User: The target is a HicA family addiction module toxin from Candidatus Taylorbacteria: MRIKLTNFTPDDVLAMFMRLGGFKISQGSKHIKVTHTTSGKATTIPRHSRVDPYILRSIINHFIVKELGYKIDDVYSSLKKQTKSLTR

The starting nanobody, numbered sequentially along its chain, is: EVQLVESGGGLVQPGGSLRLSCAASGRTGSTFAKGWYRQAPGKGRELVAGIEVDTGKTGYADSVKGRFTISRDNAKNTLYLQMNSLRPEDTAVYYCAFFISYYDGGTPIPESYWGQGTLVTVSS

Predicted complex (target, then binder):
């Protein structure tokens, strides 16, 4: 199943990482750093109101699936819009 | 390090055509996607058309399908947007964007680079 990657917020993407498990999140003034705890590999998420679809696709396909070996179906099951996104 | 310069904007009548160009310079070798975005006054920036570098797969916003065509010239490191059958609602500042992955210890970190924009006004 192919999910549209539009209109996700940074909070939606962070929640996806938390649902997948095995990640820790750390601060940054303009970016949020997400670290995979067992490998130490990390990526960043911008603190804008929306995460760009191409940025999100890269995080999913290259970082989560290709580099870390998660299954794509588990990622899409974990990627959901937060209640707060309804107030846009 | 990466600079994008849009050109080709202007004033055009409804039904007219414009061709936008985006010239890129700097370290663009790890670009994985390119796109055109637009922002009307008081509105958010929206994706208009994009292209995936490795596959050549293109995507368009529903509002521009069949009227706009994204293309590229890799030799000139330039991205194009052909805009046909223009409508007043297409009036906006148009931005090009390059999405570039940098690798830090084998970890892909995607970044976006943006031009300063070119104004397109569609008015009778």
């Amino acid at each position: 199943m192919r999910i549209k990657l539009t209109n996700f917020t940074p909070d939606d993407v962070l929640a996806m990482f938390m649902r997948l498990g095995g990640f820790k999140i750390s601060q940054g003034s303009k970016h949020i750093k997400v670290t995979h705890t067992t490998s130490g590999k990390a990526t960043t998420i911008p603190r804008h109101s929306r995460v760009d679809p191409y940025i999100l696709r890269s995080i999913i396909n290259h970082f989560i699936v290709k580099e870390l070996g998660y299954k794509i179906d588990d990622v899409y099951s974990s990627l959901k819009k937060q209640t707060k996104s309804l107030t846009r | 390090e990466v600079q994008l310069v849009e050109s080709g904007g202007g004033l055009v009548q409804p039904g007219g055509s414009l061709r936008l160009s985006c010239a890129a310079s700097g370290r663009t070798g790890s670009t994985f996607a390119k796109g055109w975005y637009r922002q009307a006054p008081g509105k958010g920036r929206e994706l208009v058309a994009g292209i995936e570098v490795d596959t050549g797969k293109t995507g368009y916003a529903d509002s521009v399908k069949g009227r706009f065509t994204i293309s590229r010239d890799n030799a000139k490191n330039t991205l194009y947007l052909q805009m046909n059958s223009l409508r007043p609602e297409d009036t906006a500042v148009y931005y090009c964007a390059f999405f570039i992955s940098y690798y830090d210890g084998g970890t892909p970190i995607p970044e976006s680079y943006w031009g300063q924009g070119t104004l397109v006004t569609v008015s009778s």

Where do they meet?

Advisor: The binder's F32, A33, L47 and F99 gather around target Y54, while its Y37 hydrogen-bonds to target D52 and its E52 forms a salt bridge with target R57. CDR3 reaches over target I55, S58, H62 and F63. Each effect described comes from a computed assessment of a predicted interface, so neither structures nor outcomes are measured.

User: In CDR3, F99 packs against target D52, Y54 and I55, and I109 grazes target A42 to T44. Judge the F99L, I109L variant: does binding drop?

Advisor: No, it is predicted to hold steady. L99 only brushes those partners and L109 has no lasting contact, but new CDR2 contacts with target Y54 may compensate. The starting design stays.

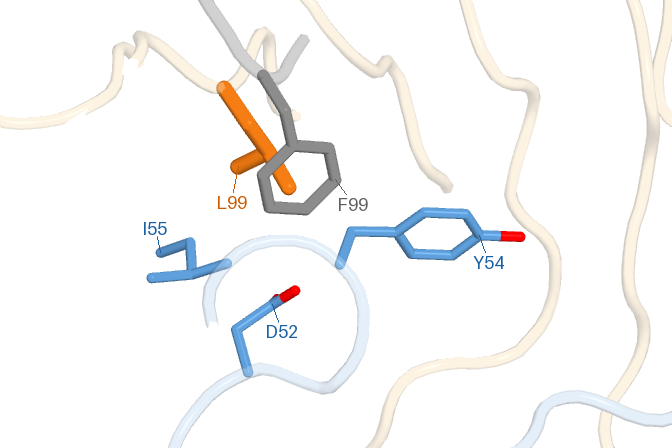
F99L beside target D52, Y54 and I55, with the old side chain gray, the new one orange and target residues blue. Throughout, dashed lines are the polar contacts of just the one model drawn; the text counts only contacts that most of the models share.

User: G50 in CDR2 skims target Y54, and G106 in CDR3 skims target E67. Does the G50D, G106R variant retain less affinity?

Advisor: Yes, far less in the prediction, with no reliable pose. Either glycine may occupy a spot too tight for a charged side chain.

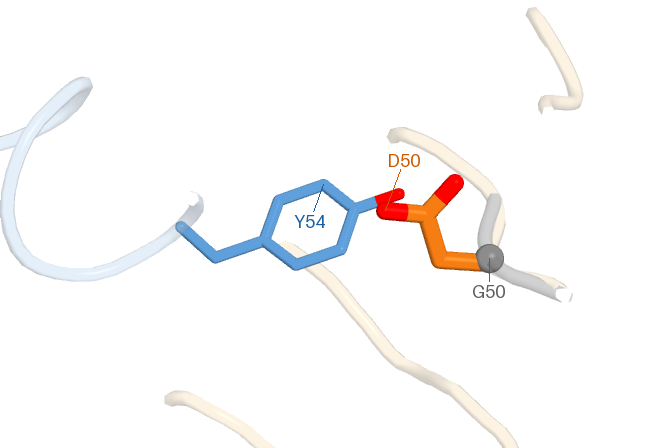
G50D near target Y54, overlaid on the earlier pose.

User: A33 in CDR1 rests on target Y54, and T107 in CDR3 on target A42 and F63. Does A33W with T107M enhance affinity?

Advisor: No, predicted affinity is greatly diminished, and the binder's placement becomes uncertain. Both replacements add bulk, which could crowd existing contacts.

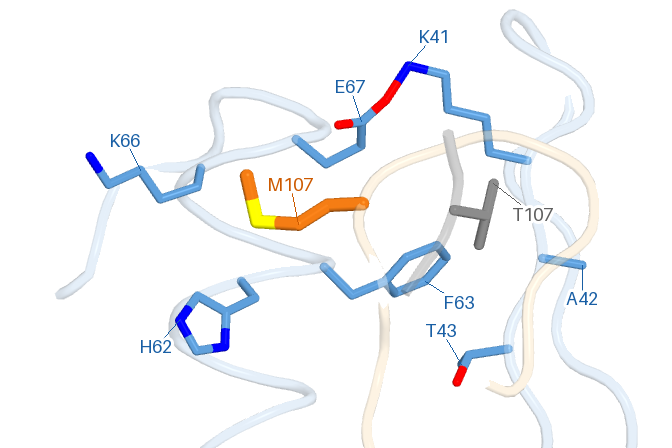
T107M among target A42, T43, H62 and F63.

User: P110 in CDR3 lies against target I55 and S58. Is P110D, together with F99L, likely to strengthen binding?

Advisor: No, it probably weakens it greatly, and no convincing pose emerges. F99L was tolerated earlier, so suspicion falls on the charge placed beside nonpolar target I55.

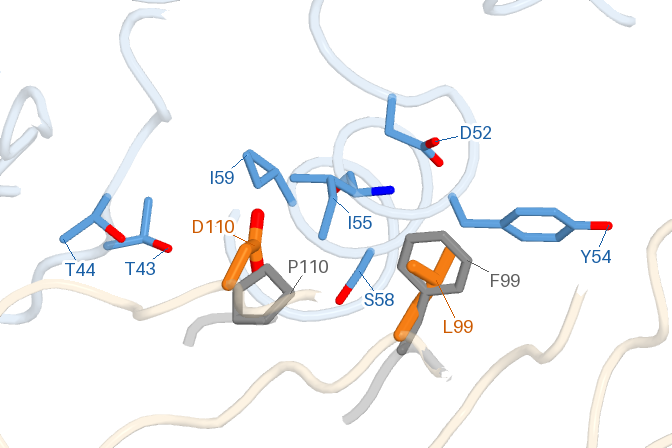
P110D and F99L near target Y54, I55 and S58, overlaid on the earlier pose.

User: Judge F99Y with P110V, at those same positions around target I55: does binding drop?

Advisor: Yes, predicted binding drops, and the pose is doubtful. The added hydroxyl may fit poorly, or the loop may miss proline's rigidity.

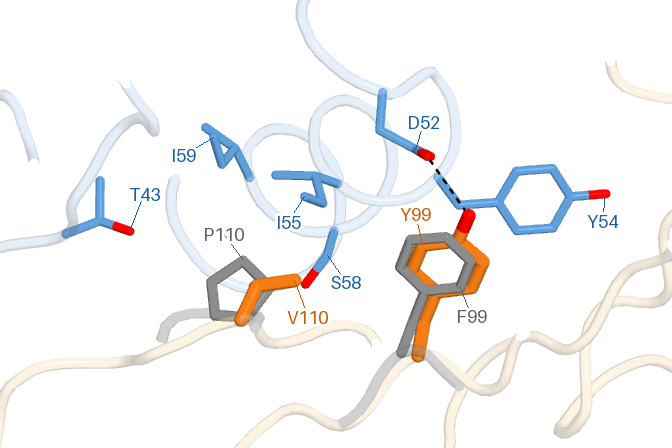
F99Y and P110V near target D52, Y54, I55 and S58.

User: F32 in CDR1 packs against target Y54 and S58, and K57 in CDR2 sits near the like charge of target R2. Does the F32Y, K57Y variant retain less affinity?

Advisor: Yes, much less is predicted, without a dependable pose. Removing a repulsion should help, so one of the new tyrosines may fit badly.

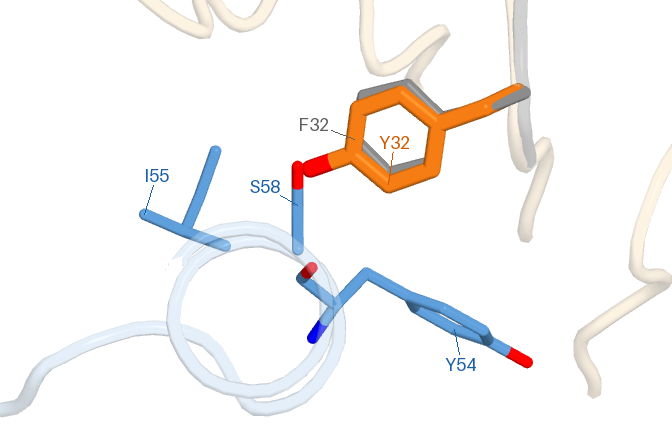
F32Y by target Y54, I55 and S58, overlaid on the earlier pose.

User: P108 in CDR3 touches target H62 and E67, and P110 touches target I55 and S58. Does P108R with P110K enhance affinity?

Advisor: No, computed affinity is diminished, and the binder finds no settled position. Losing both prolines may loosen the loop, and lysine is a poor match for target I55.

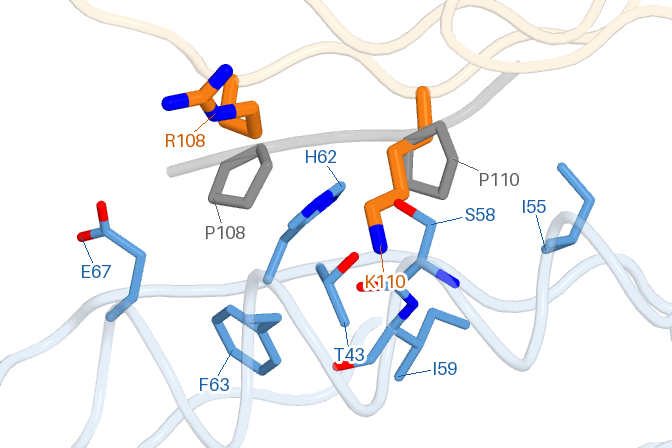
P108R and P110K near target I55, S58, H62 and E67, overlaid on the earlier pose.

User: F32 leans on target Y54 and S58, while S112 in CDR3 hardly reaches target I55. Is F32R with S112F likely to strengthen binding?

Advisor: No, it probably weakens it sharply, leaving no trustworthy pose. Arginine may spoil the aromatic packing, or the new ring may lack room.

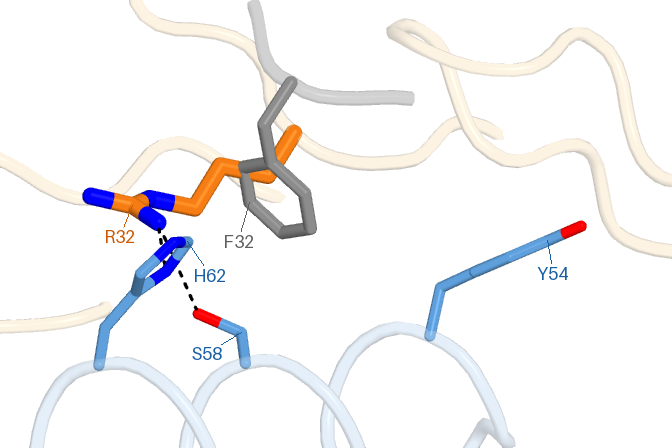
F32R beside target Y54, S58 and H62.

User: T107 meets target A42 and F63, and S112 lies at the edge of target I55. Judge T107L with S112Y: does binding drop?

Advisor: Yes, it drops steeply in the prediction, and the pose is unresolved. Enlarging either position has accompanied a loss before, which suggests crowding.

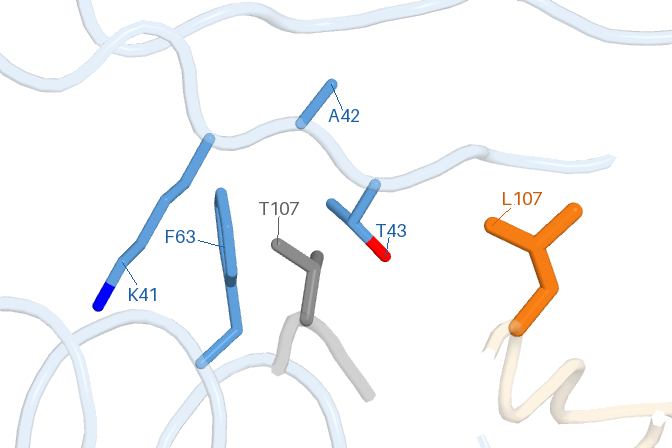
T107L near target A42, T43 and F63, overlaid on the earlier pose.

User: K57 faces target R2, and S101 in CDR3 just grazes target S58. Does the K57I, S101D variant retain less affinity?

Advisor: No, it is predicted to hold far more, and becomes the best design so far. D101 hydrogen-bonds to target S58 and H62, plausibly because its carboxylate reaches farther than serine's hydroxyl. I57 makes no steady contact but removes the like-charge pairing. Both may contribute.

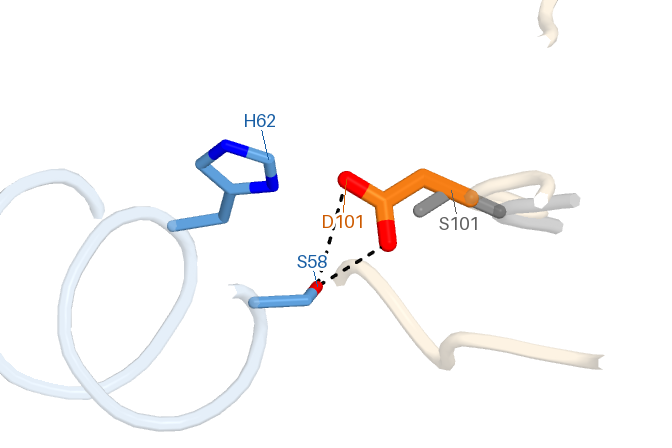
S101D beside target S58 and H62.

User: In that design, D101 bonds to target S58 and H62, and T107 packs against target F63. Does D101S with T107V enhance affinity?

Advisor: No, predicted affinity is diminished. S101 loses the hydrogen bonds, V107 settles on target A42 and T43, and the binder's F32 leaves target Y54 and H62. That supports a role for the aspartate without isolating it.

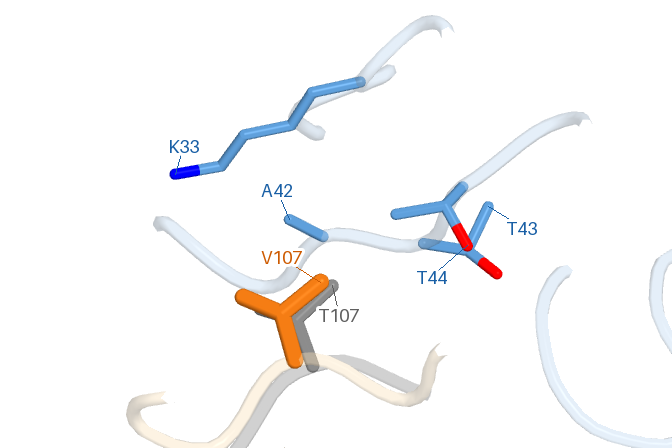
T107V near target K33, A42 and T43, with the old binder overlaid on the new pose.

User: T58 in CDR2 brushes target M1. Is T58F, with D101L at the contact with target S58 and H62, likely to strengthen binding?

Advisor: No, it probably weakens it greatly. F58 finds no steady partner, and L101 touches target H62 but cannot hydrogen-bond through its side chain. This patch seems to prefer a polar partner.

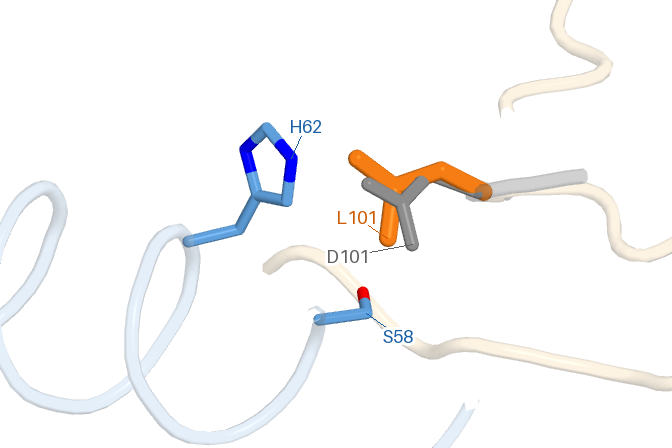
D101L beside target S58 and H62.

User: T58 and G59 in CDR2 lightly touch the target's N-terminus. Judge T58V with G59M: does binding drop?

Advisor: Yes, a large drop is predicted. V58 has no stable contact, M59 only skims target Y54 and R57, and the binder's L47 leaves target P53. These small shifts do not explain so large a loss.

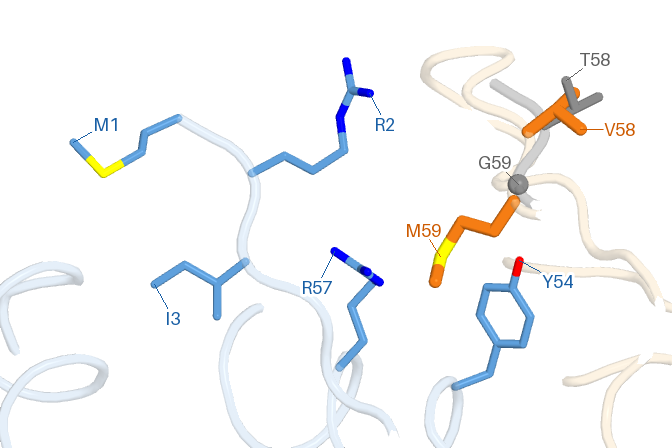
G59M and T58V near target M1, R2, Y54 and R57.

User: F32 now packs against target Y54, S58 and H62, and A33 against target Y54. Does the F32L, A33V variant retain less affinity?

Advisor: Yes, far less by the prediction, with no credible pose. Both stay nonpolar, so shape may matter here: a flat ring beside a very small neighbour.

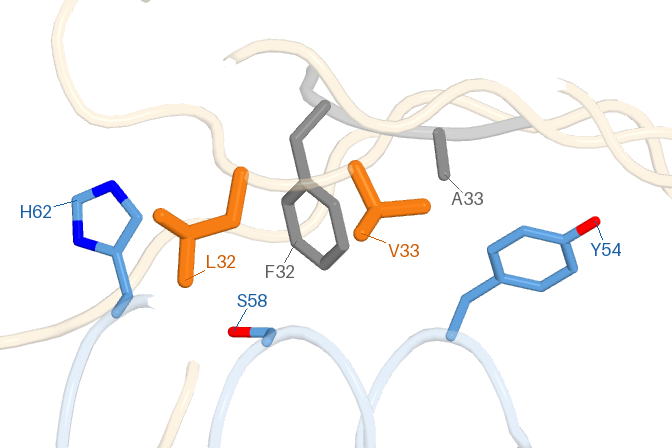
F32L and A33V against target Y54, S58 and H62.

User: K34 in CDR1 grazes target Y54, and P108 rests on target H62, F63 and E67. Does K34M with P108R enhance affinity over the best design so far?

Advisor: Yes, predicted affinity is enhanced, and both replacements carry forward. M34 has no steady contact. R108 hydrogen-bonds to target S58, and its backbone bonds to target A42, T43 and T44. The binder's G106 also pairs with target A42 and its Y103 bonds to target E67, although D101 loses its bond to target S58.

Unlike proline, arginine has a backbone NH, which may let the loop pair with the target's strand. The earlier loss with P108R may reflect P110K or the different background.

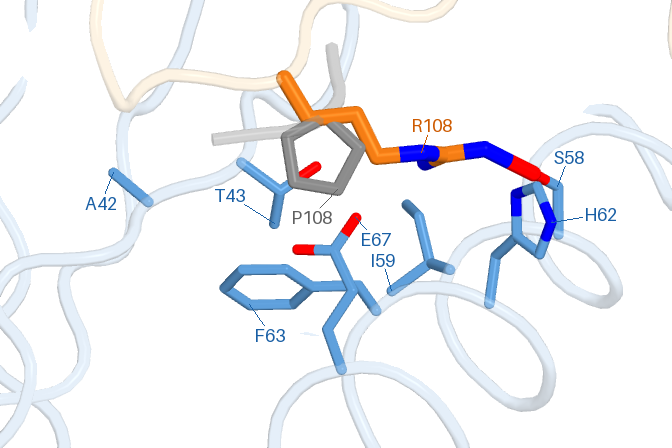
P108R near target A42, T43, S58 and H62, with the old binder overlaid on the new pose.

User: Y103 in CDR3 bonds to target E67, and R108 lies between the target's strand and S58. Is Y103T with R108G likely to strengthen binding?

Advisor: No, it probably weakens it severely, and the pose becomes unreliable. Glycine keeps the NH but offers no side chain for packing, and threonine may fall short of target E67.

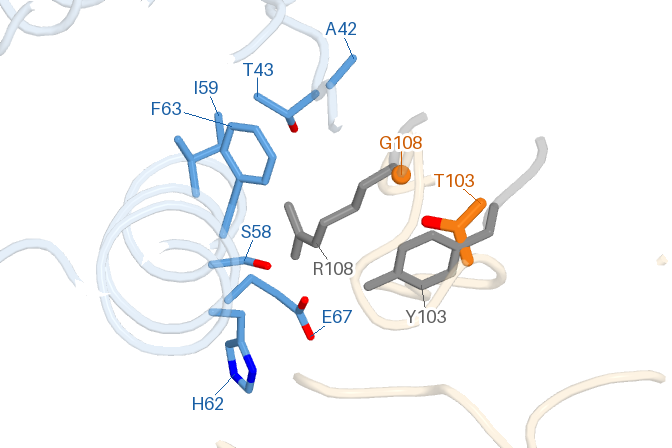
R108G and Y103T near target T43, S58, H62 and E67.

User: R108's side chain touches target T43 and S58. Judge R108F alone: does binding drop?

Advisor: No, predicted binding climbs, making this the best design so far. F108 keeps the backbone bonds and packs against target T43, S58, I59, H62 and F63, while the binder's F32 regains target Y54 and H62. The gain belongs to this single replacement, probably because a ring fills the largely nonpolar pocket better.

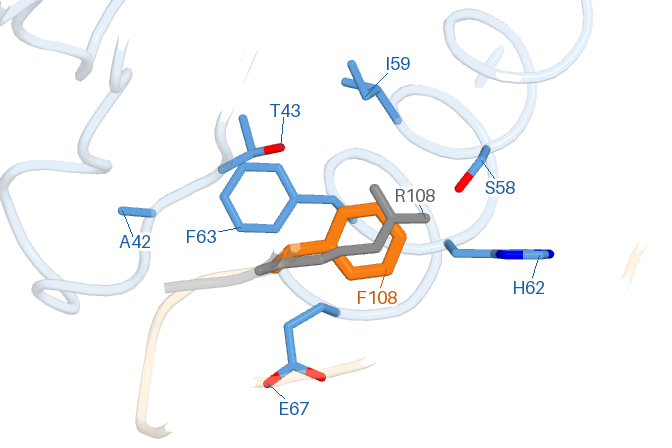
R108F among target T43, S58, I59, H62 and F63.

User: G50 skims target Y54, and F99 covers target D52, Y54 and I55. Does the G50S, F99L variant retain less affinity?

Advisor: Yes, much less is predicted. S50 hydrogen-bonds to target Y54, but the binder's I51 loses its backbone bond there, and L99 keeps only target Y54. Serine may displace a better interaction, or the smaller leucine may cost more in this design than in the original.

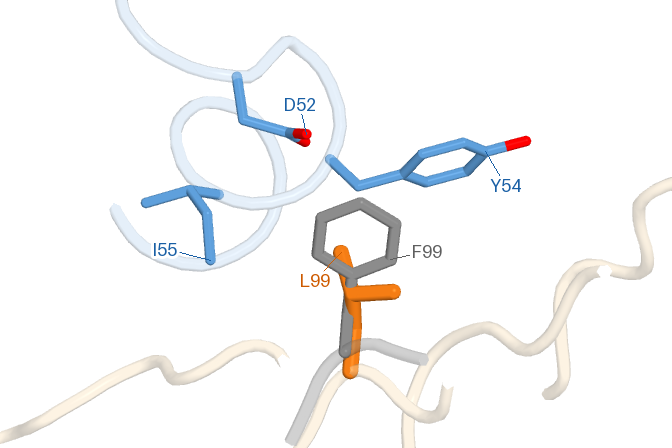
F99L beside target D52, Y54 and I55.

User: P110 now packs against target I55 and I59, and S112 grazes target I55. Does P110H with S112G enhance affinity?

Advisor: No, modelled affinity is diminished. H110 keeps that packing, adds target P46 and bonds to the backbone of target T44, while G112 has no steady contact. However, the binder's T107 leaves target A42 and T43, and its I51 loses the bond to target Y54. A more flexible loop may outweigh the additions.

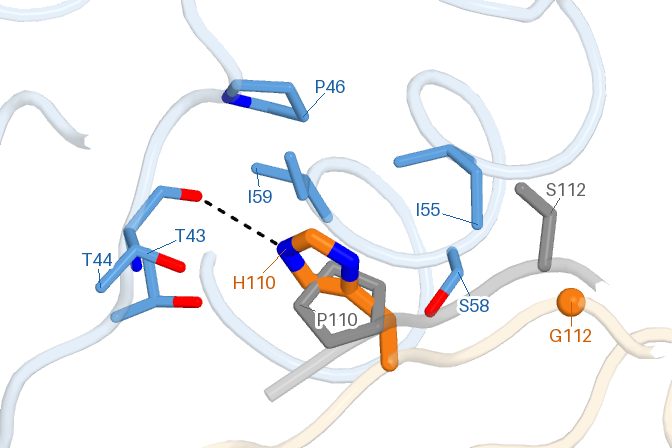
P110H and S112G near target T44, P46, I55 and I59.

User: Which design is best overall?

Advisor: The one carrying K34M, K57I, S101D and P108F, predicted to bind far better than the start, with a confidently modelled interface: EVQLVESGGGLVQPGGSLRLSCAASGRTGSTFAMGWYRQAPGKGRELVAGIEVDTGITGYADSVKGRFTISRDNAKNTLYLQMNSLRPEDTAVYYCAFFIDYYDGGTFIPESYWGQGTLVTVSS

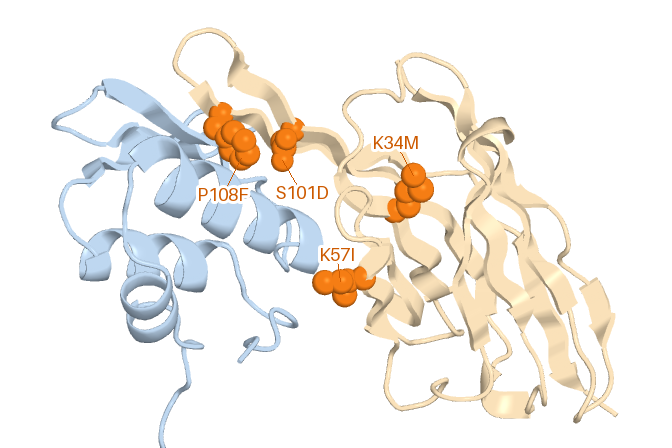
The final complex, with the target pale blue, the binder pale orange and the changed side chains as orange spheres.

User: What does this target want from a binder?

Advisor: The predictions favor surrounding target Y54 with phenylalanines at binder positions 32 and 99, small A33 and G50, and L47. Nearby, the binder's Y37 bonds to target D52, and its E52 pairs with target R2 and R57. In CDR3, they favor aspartate at 101 for target S58 and H62, tyrosine at 103 by target E67, and proline at 110 against target I55 and I59. Position 108 does best with phenylalanine, whose backbone pairs with the target's strand while its ring packs against target I59 and F63.

They disfavor extra bulk at binder positions 33, 50, 107 and 112, charge at 32 or 110, and possibly a positive residue facing target R2. Most of these preferences come from paired replacements, so only the advantage of phenylalanine over arginine at 108 is isolated.